**Designing a minibinder against a mitochondrial sulfurtransferase, one variant at a time**

The target is a putative thiosulfate sulfurtransferase, mitochondrial, from Apocrita.

Target sequence: MAEGDKKDLSVYYKDILEAQKDNNVLIIDVREQNEINETGKLPGSIHIPMGNVSNVLSSLSPKDFRNTFDKEKPSKDTKIILSCRSGKRSAMVQEEIQKLGYQKAYNYVGGWLDWENNQKV

Starting minibinder: NLLAYERRMRRRIEREAAANVEFILANYGPDFDSPEAEREYARAQFDWLMRVGMKILRKEMAQ

Structure prediction before any mutation:
């Protein structure tokens, strides 16, 4: 899947709704633990604070990843969506893991703030 | 015995978490407003790493 992947690797609210229903897509909430304690994580995501993402992907075995997060450890071909509060931290993580070979790493523009705004009636 | 093993592995996990926090501070640490803010950030990273490491250990021991 090469269409749009490296030049415009951004996702938006509707993409999150689709990803939540797709077991082949991994959503990572990279906010700090205290932010998660206040709001909960983005529904459908696993929580990894931004400074730990590269180490987790590089060093955790598939078994340990599954045991920790109840999700399969992504391969380099897995679509990964990164989310934070506003999109800034997750864009940094996106760039970092693309350098590790995760070419299908996307950034949720607007992050938790966008998600929360879209939950209002 | 399992208690001695768990204590030994917990200490190893503590050492590894501390080393990872040093790496995180060097590569991802924001500009901190104070030494106190830096310590709080470091503690949060350490606590998260300990939770993950201990979760993995306990699941290994349950097998």
């Amino acid at each position: 899947m090469a269409e749009g992947d490296k030049k415009d690797l951004s996702v938006y609210y509707k993409d999150i709704l689709e990803a939540q229903k797709d077991n082949n897509v991994l959503i990572i909430d990279v906010r700090e633990q205290n932010e998660i304690n206040e709001t909960g994580k983005l529904p459908g995501s696993i929580h990894i604070p931004m400074g730990n993402v590269s180490n987790v992907l590089s060093s955790l075995s598939p078994k340990d990843f599954r045991n920790t997060f109840d999700k399969e450890k992504p391969s380099k071909d897995t679509k990964i969506i990164l989310s934070c509060r506003s999109g800034k931290r997750s864009a940094m993580v996106q760039e970092e893991i693309q350098k590790l070979g995760y070419q299908k790493a996307y950034n949720y523009v607007g992050g938790w703030l966008d998600w929360e705004n879209n939950q209002k009636v | 015995n399992l208690l001695a093993y768990e204590r030994r592995m917990r200490r190893r996990i503590e050492r590894e978490a501390a080393a990872n926090v040093e790496f995180i501070l060097a590569n991802y640490g924001p500009d901190f407003d104070s030494p106190e803010a830096e310590r709080e950030y470091a503690r949060a990273q350490f606590d998260w790493l300990m939770r993950v490491g201990m979760k993995i250990l306990r699941k290994e021991m349950a097998q």

Every structure and every outcome described here was computed rather than measured: none of these binders has been made or tested, and the effects on binding are predictions.

1. The first variant carried two mutations near the end of the binder's second helix, I to V at position 56 and E to D at position 60. In the starting design, I56 packed against the target's L60 and D64, while E60 sat near D64, a residue of the same charge. The pair was predicted to weaken binding, so the starting design remained the best. V56 still met D64 but no longer L60, and D60 formed a salt bridge with the target's K63 while staying close to D64. The smaller side chain at 56 may explain the loss, though the two mutations were not separated.

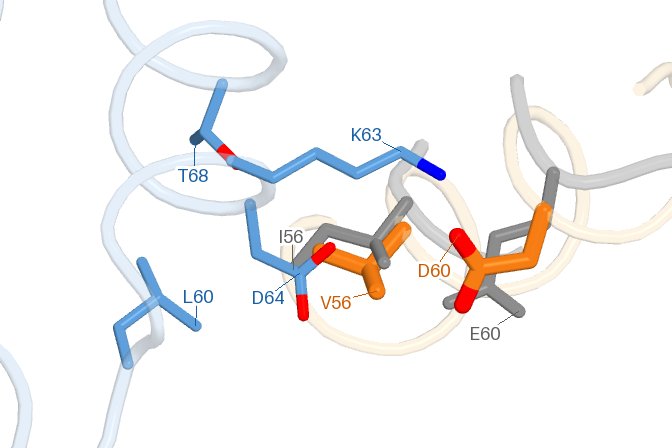
Close-up of I to V at position 56 and E to D at position 60, with the old side chains in gray, the new ones in orange and the target's L60, K63, D64 and T68 in blue. Here and below, any dashes link polar atoms that lie close in one sampled model; the description keeps to bonds found in a majority of the models.

2. The next variant combined L to S at position 49 with I to A at position 56, both on the second helix. L49 had packed against the target's N52, and I56 against L60 and D64. Binding was predicted to be far worse, and the best design so far was unchanged. S49 had only a marginal contact with N52, and A56 kept D64 but not L60. The binder's N20 gained hydrogen bonds to the target's N52 and N55, which did not make up the difference. Both mutations removed nonpolar bulk, a likely cause, but their shares cannot be told apart.

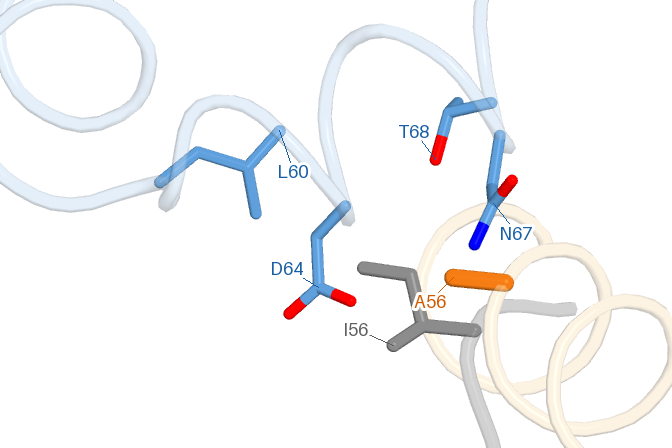
Close-up of I to A at position 56, with the target's L60, D64, N67 and T68.

3. Here a single mutation, I to R at position 56, put a long, positively charged side chain where isoleucine had packed against the target's L60 and D64. It was predicted to weaken binding, and the starting design was kept. R56 still packed against the oppositely charged D64, but the contact with L60 was gone. Elsewhere, the binder's W48 gained a hydrogen bond to the target's H47 but lost V56, K55 no longer packed on T68, and K59 lost its hydrogen bond to the backbone of N67. Favorable charge probably did not replace the nonpolar contact.

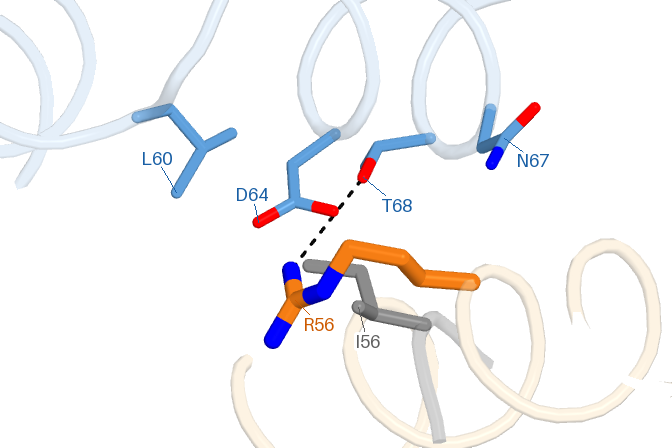
Close-up of I to R at position 56, with the target's L60, D64, N67 and T68.

4. This variant paired E to A at position 40 with Q to N at position 45, both in the first half of the second helix. E40 had no steady contact with the target; Q45 made hydrogen bonds to the target's E32 and N52. The pair was predicted to strengthen binding, and both mutations were carried forward in a new best design. N45 kept both hydrogen bonds with a shorter side chain, and A40 touched nothing on the target. The contacts therefore do not explain the gain, nor show which mutation produced it.

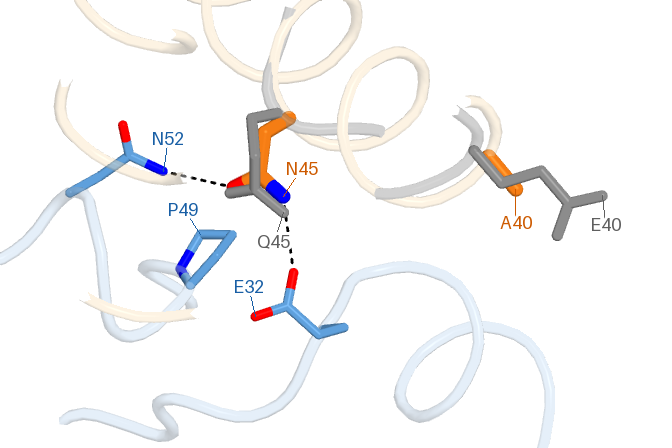
Close-up of Q to N at position 45 and E to A at position 40, with the target's E32, P49 and N52.

5. Two more positions on the second helix changed together: Y to F at position 41 and L to A at position 49. Y41 had packed on the target's E32, and L49 on N52. The variant was predicted to bind far worse, leaving the best design so far in place. F41 packed on E32 and also on M50, while A49 was left with only a slight contact to N52. The binder's N20 gained a hydrogen bond to N52 and packing on N55, but K55 and K59 lost their packing on T68 and N67. The shortened side chain at 49 is a plausible cause, although the mutation at 41 came with it.

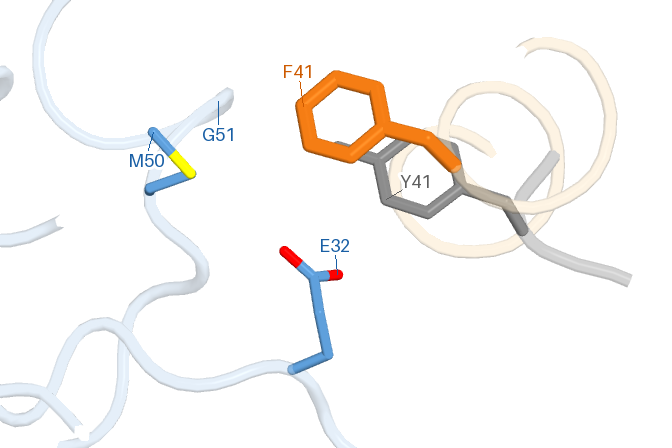
Close-up of Y to F at position 41, with the target's E32, M50 and G51.

6. On the first helix, N to Q at position 20 lengthened a polar side chain that had made only a glancing contact with the target's N55. This mutation, made alone, was predicted to strengthen binding, and it was carried forward. Q20 formed a hydrogen bond to the backbone of the target's G51 and packed against N55. The binder's E60 also no longer sat close to the like-charged D64. The extra length probably lets the side chain reach more of the target while staying polar among polar neighbors.

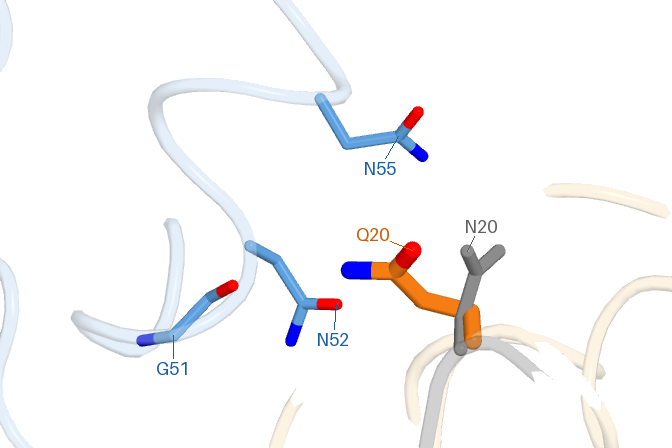
Close-up of N to Q at position 20, with the target's G51, N52 and N55.

7. The following variant returned position 20 from Q to N and changed I to D at position 24, one turn further along the first helix. Q20 had its contacts with G51 and N55, and I24 packed on G51. Binding was predicted to be far worse, so Q20 and I24 both stayed. N20 now made a hydrogen bond to N55 and packed on it, but the bond to the backbone of G51 was gone. D24 still lay against G51, while the binder's Y28 lost its packing there, K55 lost both contacts with T68, and E60 was again near D64. A charge in place of a nonpolar side chain may be unfavorable here, but the loss belongs to the pair.

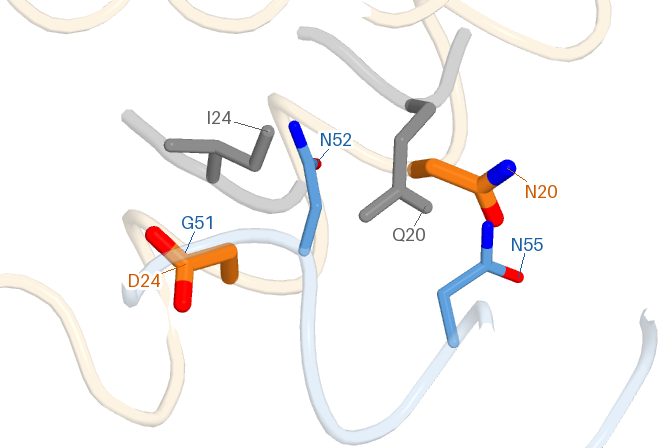
Close-up of Q to N at position 20 and I to D at position 24, with the target's G51, N52 and N55.

8. At the middle of the second helix, W to F at position 48 replaced one aromatic side chain with a smaller one. W48 had the broadest contact of any binder residue, packing on the target's H47, I48, P49, N52, V56 and F69. The variant was predicted to bind far worse, and W48 was retained. F48 held on to I48, P49 and N52 only. The binder's Q20 and Q63 lost their hydrogen bonds to G51 and K63, E60 came back near D64, and Y28 gained packing on M50. The smaller ring probably cannot cover the same surface.

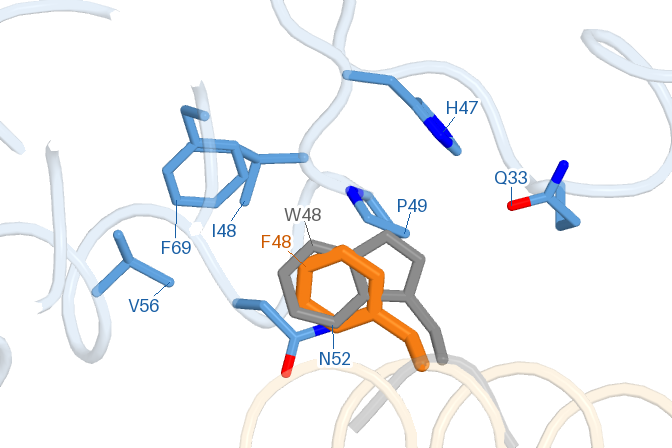
Close-up of W to F at position 48, with the target's Q33, H47, I48, P49, N52, V56 and F69.

9. Position 24 was changed again, this time alone, from I to P. The isoleucine packed on the target's G51 from within the first helix. The mutation was predicted to weaken binding greatly, and the best design so far did not change. The model could not place this variant on the target with confidence, so its contacts cannot be read. Proline fits poorly inside a helix, which may be the reason.

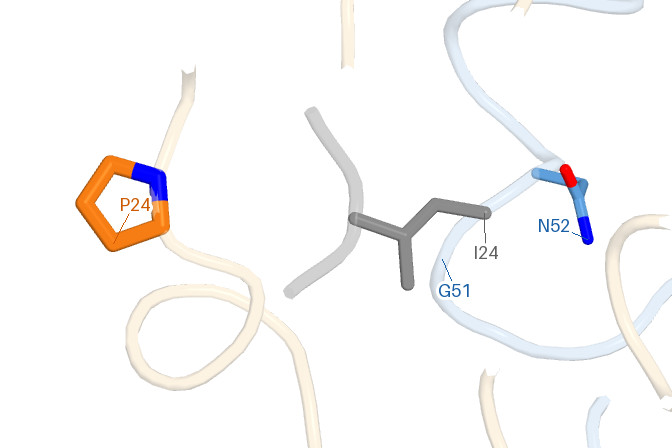
Close-up of I to P at position 24, the variant laid onto the earlier design's pose, with the target's G51 and N52.

10. Near the end of the first helix, Y to S at position 28 exchanged a large aromatic side chain for a small polar one. Y28 had packed on the target's G51 and E96 and made a hydrogen bond to E96. Binding was predicted to be far worse, and Y28 was kept. S28 made no steady contact with the target. Serine is probably too small to replace either the aromatic packing or the reach to E96.

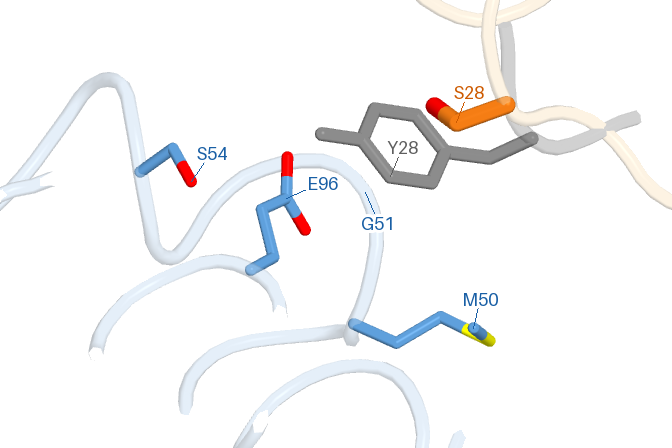
Close-up of Y to S at position 28, with the target's M50, G51, S54 and E96.

11. The next mutation, I to T at position 56, swapped the isoleucine that packed on the target's L60 and D64 for a smaller, more polar side chain. It was predicted to weaken binding, and I56 stayed. T56 packed on D64 and gained a hydrogen bond to T68, but lost L60. The new polar contact apparently did not pay for the lost nonpolar one.

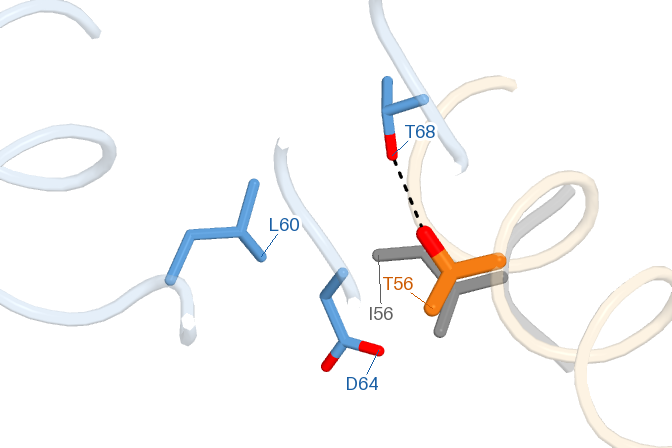
Close-up of I to T at position 56, with the target's L60, D64 and T68.

12. N to H at position 45 changed the residue that held hydrogen bonds to the target's E32 and N52. The variant was predicted to bind far worse, and N45 remained. No trustworthy placement on the target came out of the modeling, so no new contacts can be described. Histidine's bulkier ring may not fit where asparagine did.

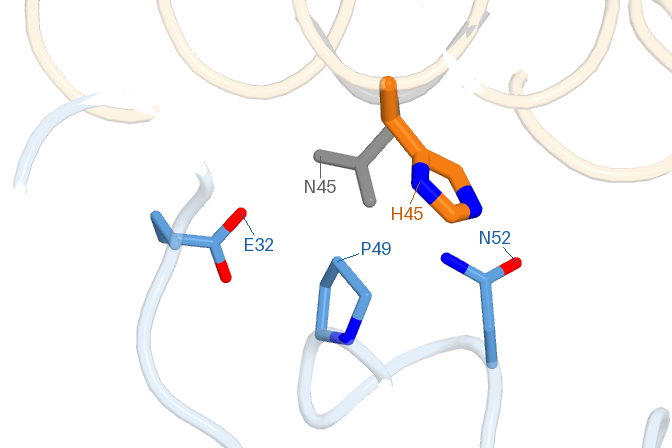
Close-up of N to H at position 45, the variant laid onto the earlier design's pose, with the target's E32, P49 and N52.

13. G to A at position 29 altered the loop between the two helices, right after Y28. The glycine had no steady contact with the target. The mutation was predicted to strengthen binding, and A29 joined the best design so far. The alanine had no steady contact either, so the interface does not explain the gain.

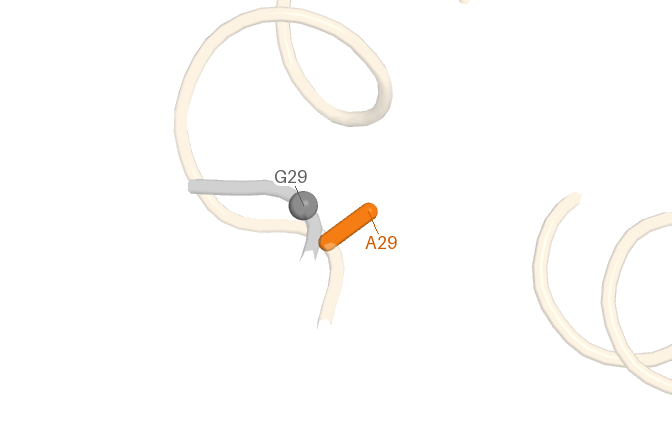
Close-up of G to A at position 29, where no target residue is close enough to be drawn.

14. A to S at position 4 lay near the start of the first helix, where the alanine had no steady contact with the target. Predicted binding was essentially unchanged, and the best design so far kept A4. S4 also made no steady contact, which fits a position away from the interface.

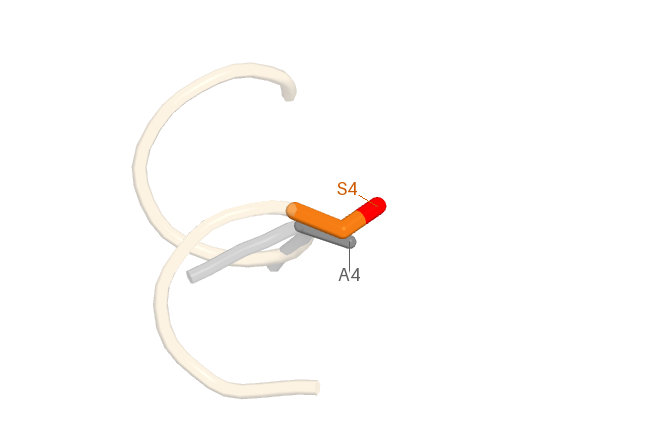
Close-up of A to S at position 4, where no target residue is close enough to be drawn.

15. R to S at position 51, on the second helix, replaced a long charged side chain that made a hydrogen bond to the target's Q33. Binding was predicted to stay about the same, and R51 was kept. S51 had no steady contact with the target, so the bond to Q33 seems to contribute little.

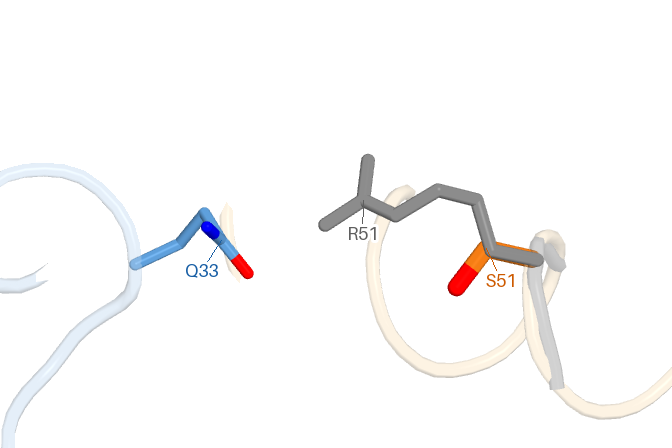
Close-up of R to S at position 51, with the target's Q33.

16. W to Y at position 48 tested another aromatic residue in place of the tryptophan that packed on H47, I48, P49, N52, V56 and F69 of the target. It was predicted to bind far worse, and W48 stayed. The variant had no reliably modeled position on the target, so its contacts are unknown. As with phenylalanine, the smaller aromatic group is the likely problem.

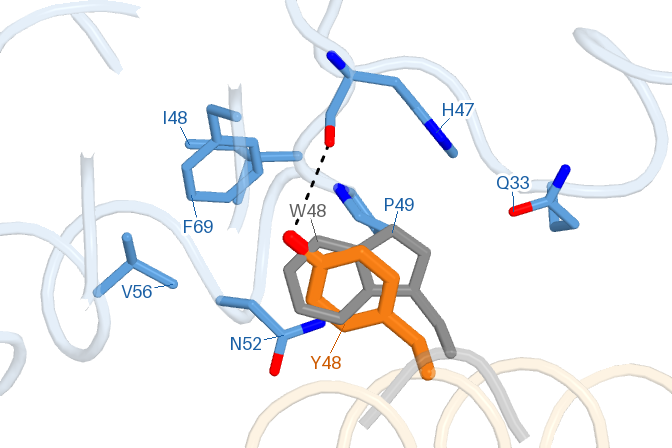
Close-up of W to Y at position 48, with the target's Q33, H47, I48, P49, N52, V56 and F69.

17. L to T at position 49 was made alone, replacing the leucine that packed on the target's N52. The variant was predicted to weaken binding greatly, and L49 was retained. T49 made a hydrogen bond to N52 instead of packing on it. The binder's Y41 gained a hydrogen bond to E32 and Y28 packed on M50, but Q20 lost N55, Y28 lost its packing on E96, and N45 lost its bond to E32. Polarity in place of nonpolar bulk probably suits this position badly.

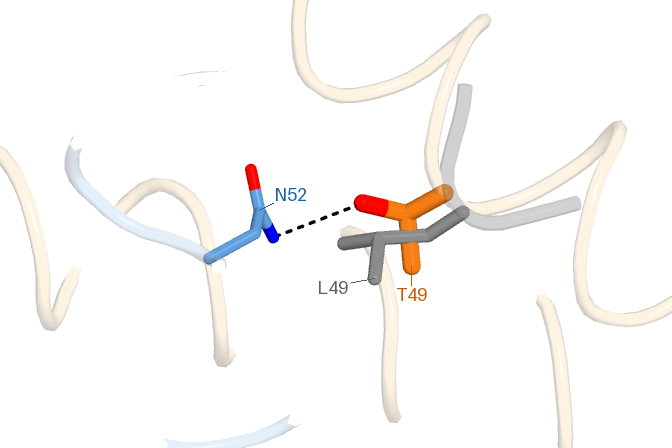
Close-up of L to T at position 49, with the target's N52.

18. I to F at position 56 put a larger, aromatic side chain against the target's L60 and D64, where the isoleucine had packed. It was predicted to bind far worse, and I56 stayed. F56 kept both contacts, but elsewhere Q20 lost N55, N45 lost its hydrogen bond to N52, and W48 lost V56. The added bulk may have disturbed the neighboring contacts.

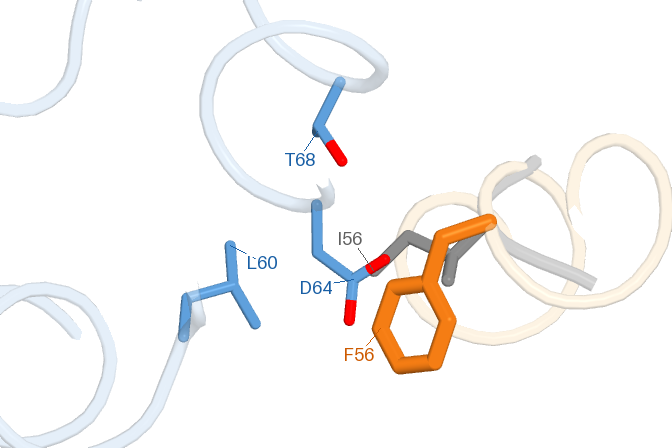
Close-up of I to F at position 56, with the target's L60, D64 and T68.

The overall best was the variant from paragraph 13, which differs from the starting design by N to Q at position 20, G to A at 29, E to A at 40 and Q to N at 45. It was predicted to bind far better than the starting design.

Final design: NLLAYERRMRRRIEREAAAQVEFILANYAPDFDSPEAERAYARANFDWLMRVGMKILRKEMAQ

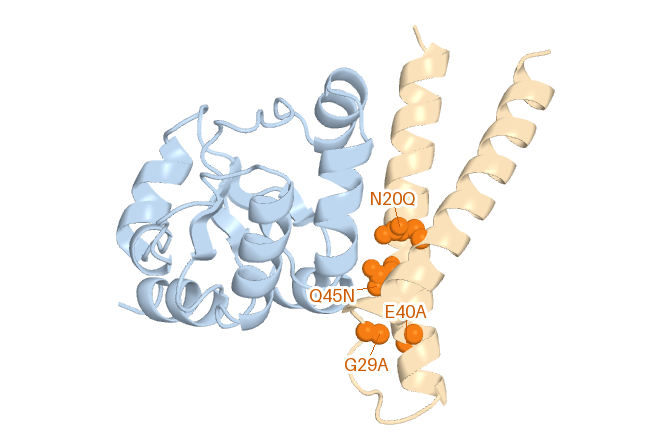
The whole final complex, with the target in pale blue, the binder in pale orange and the side chains that differ from the start as orange spheres.

What this target wants, as far as the predictions go, is a binder whose second helix presents a large aromatic residue flanked by nonpolar ones. Position 48 favors tryptophan, since both smaller aromatics were predicted to be far worse. Position 49 favors leucine: threonine alone was strongly unfavorable, and serine and alanine fared badly in pairs. Position 56 favors isoleucine, which reaches the target's L60 and D64. Arginine, threonine and phenylalanine each weakened predicted binding alone, as did valine and alanine alongside other mutations, so neither polarity nor extra bulk is advised there.

On the first helix, the predictions favor tyrosine at 28, where serine lost all steady contact, and isoleucine at 24, where proline failed alone and aspartate failed in a pair. Position 20 favors a polar side chain long enough to reach G51 and N55 of the target, as glutamine does. Asparagine at 45 keeps hydrogen bonds to E32 and N52, although its benefit over glutamine was never separated from the change at 40; histidine should be avoided.

Not every contact matters equally. Losing the bond from R51 to the target's Q33 cost almost nothing, while alanine at 29 helped without touching the target. Positions 4 and 51 therefore look free to vary, at least to serine. The binder's V52, K55, K59 and Q63 also contact the target but were never mutated, so their importance remains open.